Q: What stands out where this binder meets its target, an HD domain-containing protein?

A: A tyrosine on one of the target's helices, with an alanine next to it and glutamates nearby. A 72-residue, three-helix minibinder lies across it. Every structure and binding change discussed here is a computational prediction, not an observation.

Q: These are the starting sequences.

Target: MELRSVEELMELLYAGRHQHALRTAALLRRRRPADKELQVAGLVHGIGPVLSPADEPGRALGAAEAVRALLGERVFHLVRGYGDLTDPVDDDLLRLRQAAEESRTAGFNAGVLEDWRTVLELVAARHSRLGAVD

Binder: SGRAWRIMAEAVLALDSPEKQLAYLREALADAYENLEAAERSGRNAKRDERNTRRFIERFRRLIAEIEAEAA

Co-folded model of the target and the binder:
């Protein structure tokens, strides 16, 4: 699936593990406040199981491809690398994985998905290859 | 438009048994209720998030009911 708008992505996020996504993004915002692409990668890193409920090879690639056109290549590589342990690990992927792991036990209220709509629109506006559509 | 919902729902229905389909949806529904509780405690944008979360709770419950009726 290729997501065509932030609204479609929000629909997908509402179907998934909402608080885990929010906590991951919030931890990355605390640690790297200027890096909106990394924060957004944290927000969307868990969509693989939503798109592919069966735990099959290619789930990580499918999740990454879903966001590629909308959010750009860096978010694509982070999402793919998060879910595919054979990909090379860089500092940003390590930050993403650490934040995601910490969010499993954090337990804090990270707010609501609607708080992130503006950040998603910002990243899409800057990095989307879909910019000529509407 | 609901395209993301339809694709997700189709992927769930492609699981090879009603038991697997229901297990996934019941977990998704439980997650949605947790999300709703979190939204009710939040201040900013909480009403919009709450409304959307309730919409997904209804979608999950309806799909579960359809699967249960077919399996009966």
């Amino acid at each position: 699936m290729e997501l065509r708008s932030v609204e479609e992505l929000m629909e997908l996020l509402y179907a998934g593990r909402h608080q885990h996504a929010l906590r991951t993004a919030a931890l990355l915002r605390r640690r790297r406040p200027a890096d909106k692409e990394l924060q957004v990668a944290g927000l969307v890193h868990g969509i693989g199981p939503v798109l592919s409920p069966a735990d099959e090879p290619g789930r990580a690639l499918g999740a990454a491809e879903a966001v590629r056109a909308l959010l750009g290549e860096r978010v694509f590589h982070l999402v793919r690398g998060y879910g595919d342990l054979t990909d090379p690990v860089d500092d940003d992927l390590l930050r993403l994985r650490q934040a995601a792991e910490e969010s499993r036990t954090a337990g804090f209220n990270a707010g609501v998905l609607e708080d992130w709509r503006t950040v998603l629109e910002l990243v899409a506006a800057r990095h989307s290859r879909l910019g000529a559509v509407d | 438009s609901g395209r993301a919902w339809r694709i997700m729902a189709e992927a769930v229905l492609a699981l090879d048994s009603p038991e697997k389909q229901l297990a996934y949806l019941r977990e998704a529904l439980a997650d949605a209720y947790e999300n709703l509780e979190a939204a009710e405690r939040s201040g900013r944008n909480a009403k919009r998030d709450e409304r959307n979360t309730r919409r997904f709770i209804e979608r999950f419950r309806r799909l579960i009911a359809e699967i249960e009726a077919e399996a009966a």

How would you classify the predicted effect of R3Y+S42A on binding?

A: Greatly decreased. In the starting design, binder R3 forms a salt bridge with target E8 and a hydrogen bond to the backbone of target E2, while binder S42 only grazes the target loop around G111. The mutant cannot be placed reliably on the target, so its contacts explain nothing, and neither change can be singled out.

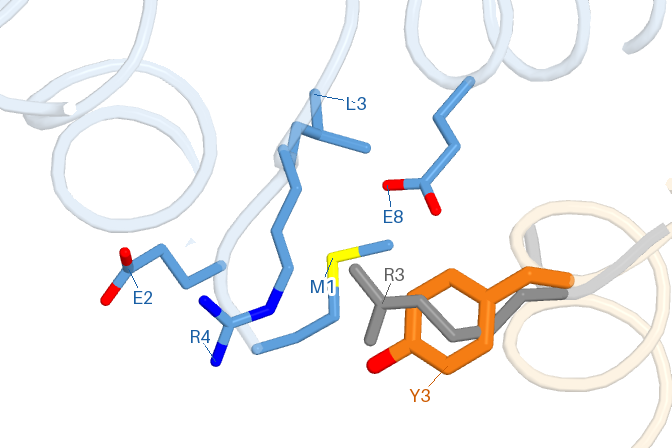
R3Y near target E2, R4 and E8, with the old side chain gray, the new one orange and target residues blue. Dashes in these pictures mark polar contacts in a single prediction; the discussion ignores those that don't recur across predictions.

Q: Which way does predicted affinity move with R3E alone?

A: It stays about where it is. Binder E3 makes no lasting target contact, so the bonds of R3 appear dispensable. Their loss may be offset by removing a positive charge from beside target R4. The starting design stays.

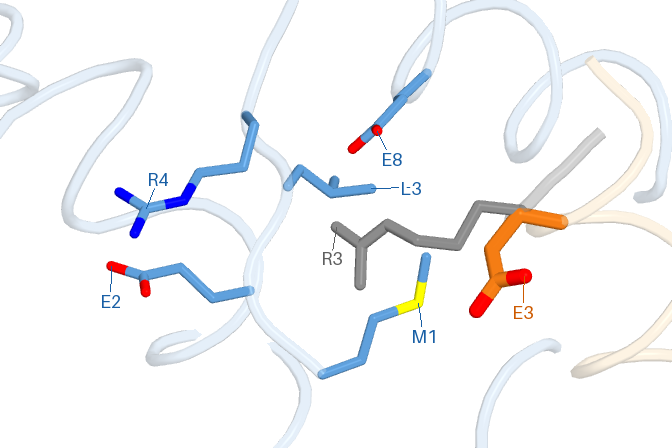
R3E with target E2, R4 and E8.

Q: Does G2H+Y24D+N35Q make the binder less effective in the model?

A: Yes, far less. Binder Y24 normally rests on target P53 and hydrogen-bonds to the backbone of target P49, binder N35 bonds to target H18, and binder G2 skims target E11. A carboxylate is a poor substitute for a ring against proline, but with three changes and no trustworthy pose, that is only a guess at the cause.

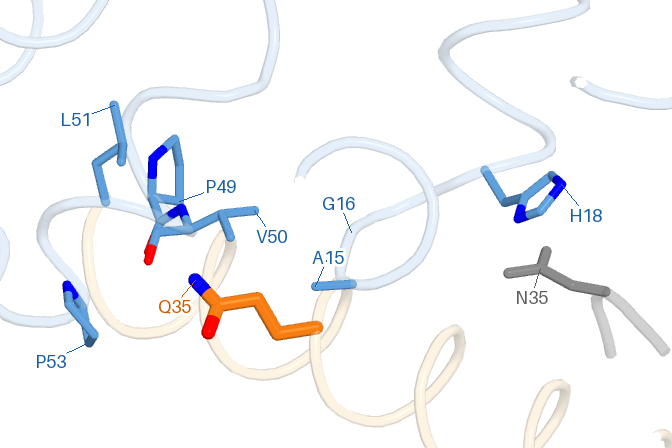
N35Q, with the mutant laid onto the earlier design's pose, near target A15, G16 and H18.

Q: Might R3Q+D49H+F56T be expected to bind more poorly?

A: Yes, poorer binding is expected. Binder D49 hydrogen-bonds to target Y14 and the backbone of target L113, whereas H49 keeps neither bond. Binder F56 covers target E11, Y14 and A15, which the small T56 hardly reaches, and Q3 gives up the arginine's bonds. Weakening both neighbors of the target tyrosine plausibly outweighs the new backbone bonds to target E11.

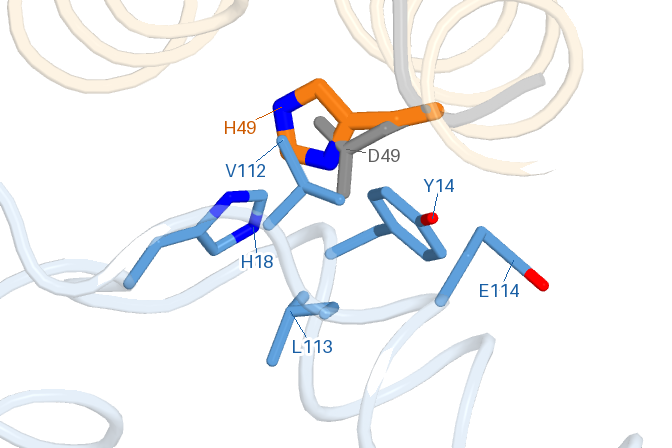
D49H with target Y14, V112 and L113.

Q: Is N35Q by itself predicted to raise, lower or preserve binding?

A: To raise it. Binder Q35 still leans on target H18, but its hydrogen bond moves from that histidine to target Q19. One extra methylene apparently lets the amide reach a better partner, enough to outweigh the lost links from binder R44 to target D115 and binder N52 to target Y14. This becomes the best design so far.

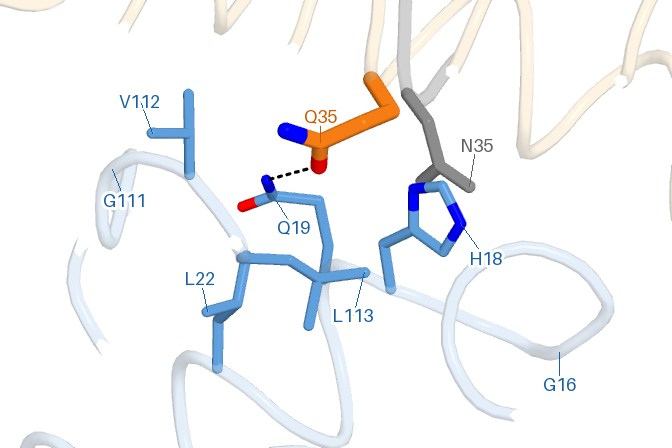
N35Q with target H18, Q19 and L22.

Q: Is A4R expected to enhance or reduce affinity?

A: To reduce it sharply. Binder A4, on the first helix, sits against target E11 and L12. An arginine might seem a natural partner for the glutamate, yet the mutant finds no dependable pose. There is probably room for only a small side chain.

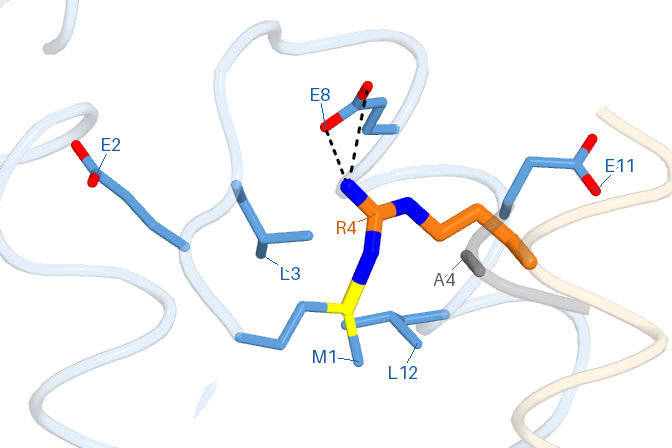
A4R with target E8, E11 and L12.

Q: How would you classify predicted binding for Y24F+F56M+E70A?

A: Essentially unchanged. Binder F24 lies on target P53 as the tyrosine does. Binder M56 keeps target Y14 and A15 but lets go of target E11, which gains hydrogen bonds from the binder's N-terminal backbone while losing its salt bridge with binder R55. Position 70 is away from the interface. The N35Q design remains the best so far.

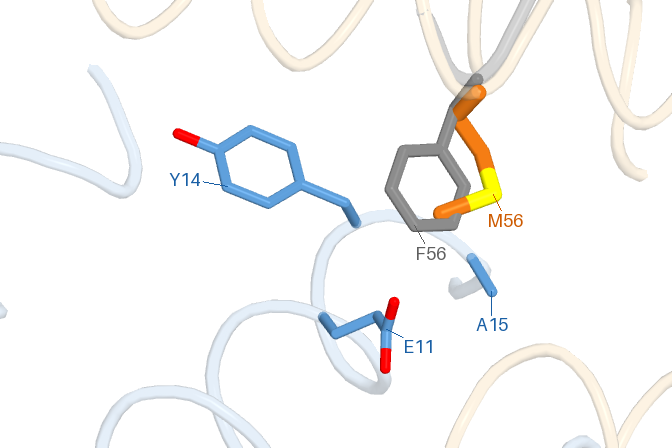
F56M with target E11, Y14 and A15.

Q: Where does modelled affinity go with R3E+F56V?

A: Downward. Binder E3 loses the arginine's contacts, and V56 touches only target Y14, while binder M8 also parts from target A15. Since R3E alone makes little difference to the starting design, suspicion falls on the valine, which seems too short to cover the patch.

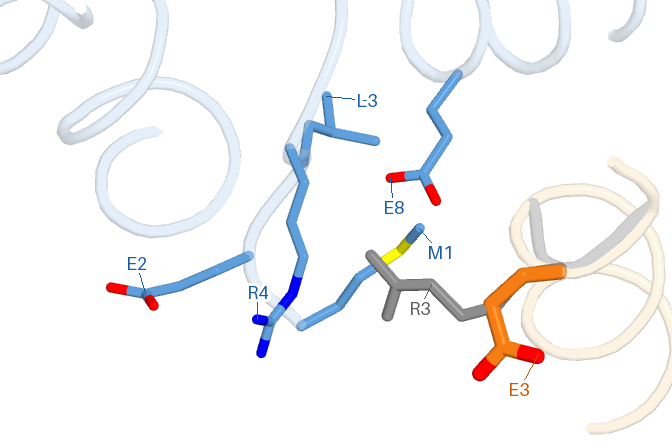
R3E with target E2, R4 and E8.

Q: Does A11L leave the binder less effective, by prediction?

A: Yes, less effective. Binder L11 adds target L51 to the P53 contact that alanine makes, but binder A4 comes away from target E11 and L12. In this setting, the extra bulk may lever the first helix off one patch as it reaches another.

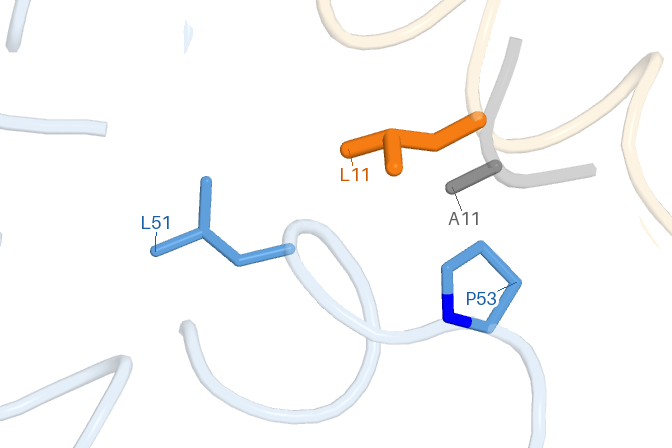
A11L with target L51 and P53.

Q: Should we expect weaker binding from R3K+D49N?

A: Yes, weaker binding is expected. Binder K3 has no stable partner. Binder N49 keeps the hydrogen bond to target Y14 but loses those to the backbone of target L113 and E114. A carboxylate can accept bonds from backbone NH groups through both oxygens, which an amide cannot match. That is a plausible cause, though the two changes are not separated.

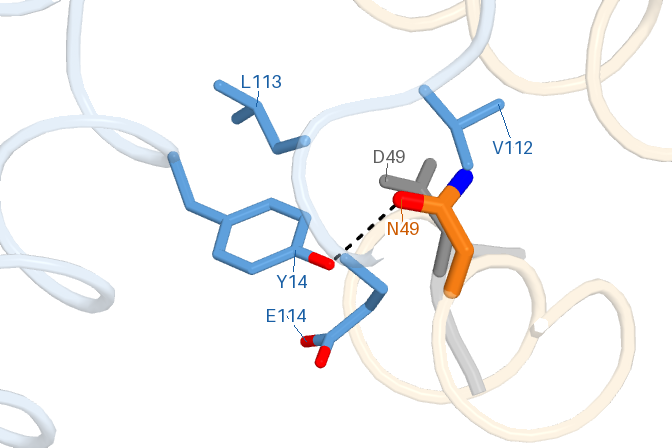
D49N with target Y14, L113 and E114.

Q: Does the model have Q35D+R55I raising, lowering or preserving binding?

A: Lowering it. Binder D35 bonds to target H18 instead of Q19, much as the original asparagine does, and I55 gives up the salt bridge from binder R55 to target E11. The result fits a preference for glutamine's reach at 35, although the isoleucine may contribute.

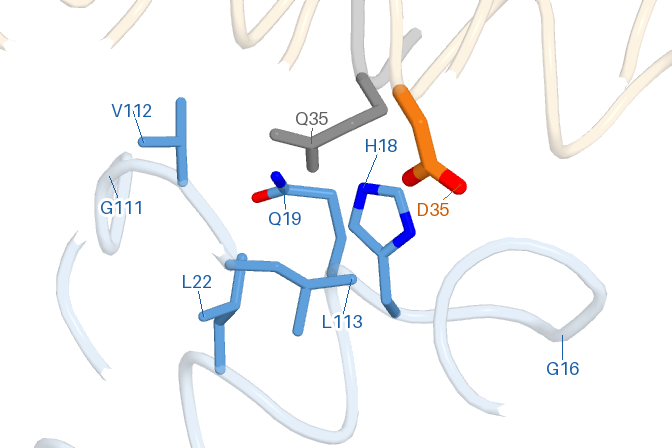
Q35D with target H18, Q19 and L22.

Q: Would you expect F56Y to be affinity-enhancing or affinity-reducing?

A: Reducing is the prediction. Binder Y56 keeps the phenylalanine's contacts and adds a hydrogen bond to the backbone of target E11, while binder R55 loses its salt bridge to that residue. The new bond may not repay the cost of taking a hydroxyl out of water.

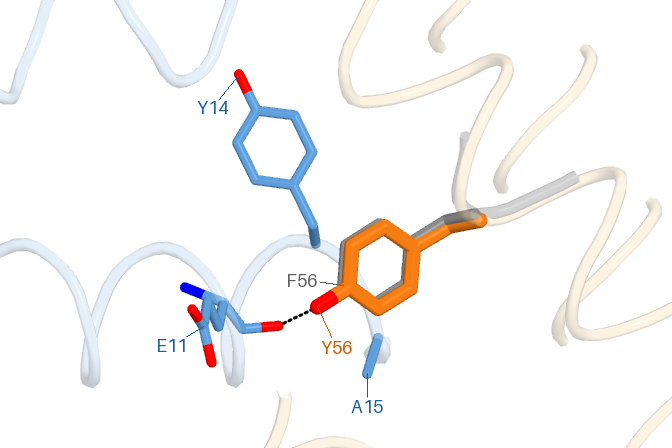
F56Y with target E11, Y14 and A15.

Q: Is the computed effect of N45R an increase, a decrease or neither?

A: Neither. Binder N45 touches target E114 and hydrogen-bonds to target D115. R45 makes a salt bridge with D115 instead, but leaves E114, which also loses its bond to binder N52. The trade looks even, and N45 stays.

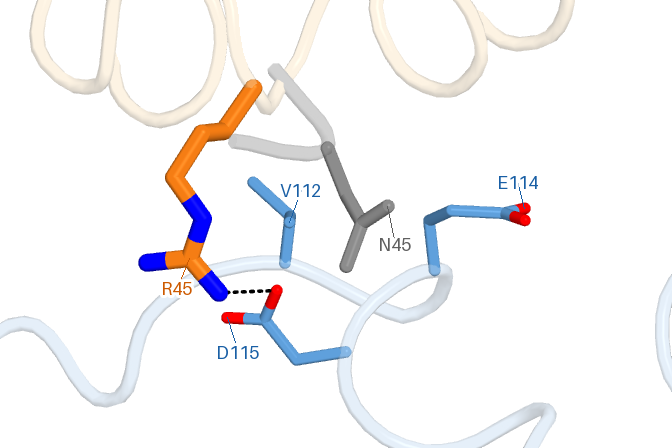
N45R with target V112, E114 and D115.

Q: In which direction does Y24F+R48V move predicted affinity?

A: Upward. Binder F24 keeps its place on target P53. Binder R48 pairs with target E114 but also crowds the like-charged target R117, whereas V48 simply rests against E114. New hydrogen bonds join binder Q35 to the backbone of target G111, and the backbone of binder A38 to target N109, although binder R55 lets go of target E11. Relief of repulsion may let the helices settle, but neither change is tested alone. Both carry forward in the best design so far.

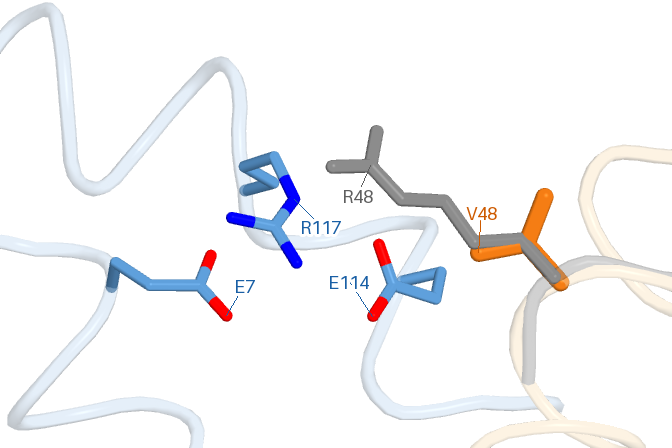
R48V with target E7, E114 and R117.

Q: Is the binder predicted to be less effective with F24M+A28T+A38S?

A: Yes, much less. Binder M24 still meets target P53, T28 presses on target G16, and S38 bonds to target Q19 in place of the alanine's backbone bond to target N109. Binder Q35 loses target G111, and binder E34 loses its salt bridge with target R23. Enlarging two alanines may displace the second helix, though losing the ring could matter too.

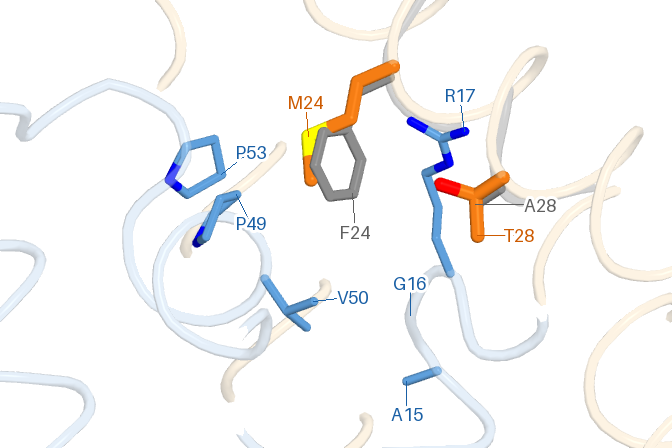
F24M and A28T with target A15, G16 and P53.

Q: Might R3Q+E27R+A28G be expected to bind worse?

A: Yes, far worse binding is expected. Binder E27 forms a salt bridge with target R17, so an arginine there would bring two positive charges together. Glycine at 28 could loosen the second helix, and glutamine at 3 removes the charge that pairs with target E8. With no reliable pose, these remain hypotheses.

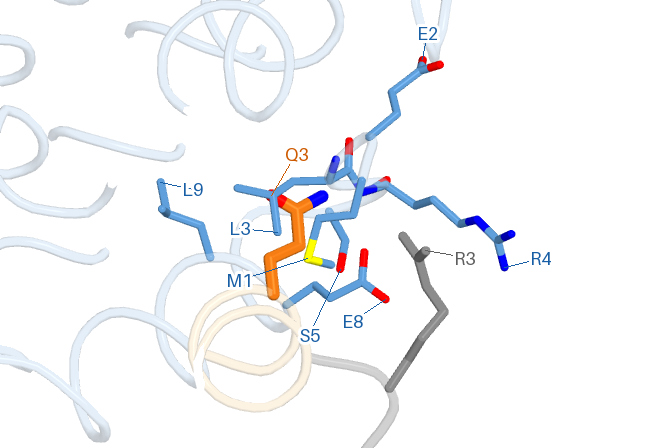
R3Q, with the mutant laid onto the earlier design's pose, near target E2, R4 and E8.

Q: Does A11L+E50R+F56M raise, lower or preserve computed binding?

A: It raises it. Binder L11 spans target L51 and P53, M56 covers target Y14 and A15, and R50 makes no steady target contact. Binder M8 regains target A15, and binder R41 forms a salt bridge with target D115. A11L alone is predicted to hurt an earlier design, so its surroundings evidently matter. Perhaps the flexible methionine helps accommodate it, but no single change can take the credit. All three enter the best design so far.

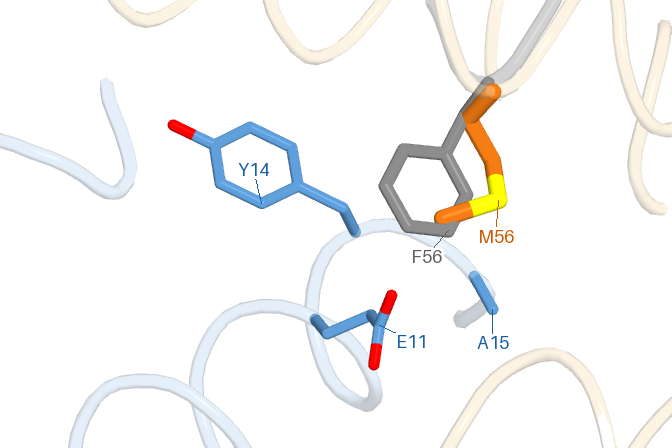
F56M with target E11, Y14 and A15.

Q: Is I7F+M56E expected to enhance affinity or reduce it?

A: To reduce it greatly. Binder F7 adds target L51 to the isoleucine's contact with target M1. Binder E56 loses target A15 and puts a negative charge beside target E11, and the contacts from binder M8 to target A15 and binder R41 to target D115 disappear. Repulsion at 56 is the likelier culprit, though the bulk of F7 may play a part. Neither change is kept.

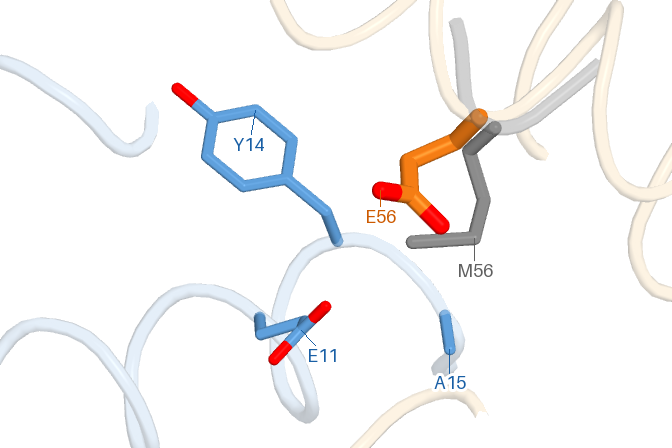
M56E with target E11, Y14 and A15.

Q: Which design comes out best overall?

A: The one carrying A11L+Y24F+N35Q+R48V+E50R+F56M. It is predicted to bind far better than the start, and its interface is modelled with confidence.

Final binder: SGRAWRIMAELVLALDSPEKQLAFLREALADAYEQLEAAERSGRNAKVDRRNTRRMIERFRRLIAEIEAEAA

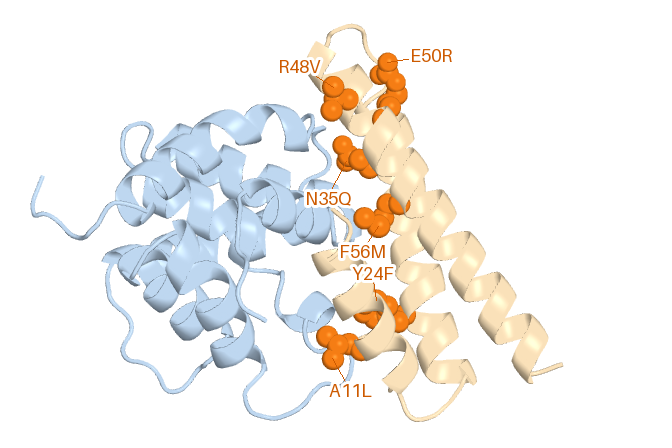
The whole final complex, with the target pale blue, the binder pale orange and side chains that differ from the start as orange spheres.

Q: What does this target want from a binder?

A: The predictions favor nonpolar cover on two patches. Target Y14 and A15 suit methionine or phenylalanine at binder 56, with binder M8 and F60 also on A15. Target P53 takes an aromatic ring at binder 24, joined by binder L15 and, in the right context, L11.

Around these, they favor well-placed polar groups: glutamine at binder 35 to reach target Q19, and aspartate at binder 49 for the backbone of target L113. Target E11 is held by binder R59 and the binder's N-terminal backbone, and target D115 by binder R41 and N45. Valine serves at binder 48, near target R117, while the salt bridge from binder R3 appears optional.

The predictions disfavor arginine at binder 4 and tyrosine at 56. Less certainly, since these changes come in combinations, they argue against short or acidic side chains at 56, aspartate at 24, arginine at 27, and replacing binder D49, A28 or A38. An added contact seems worthwhile only if the rest of the interface can accommodate it.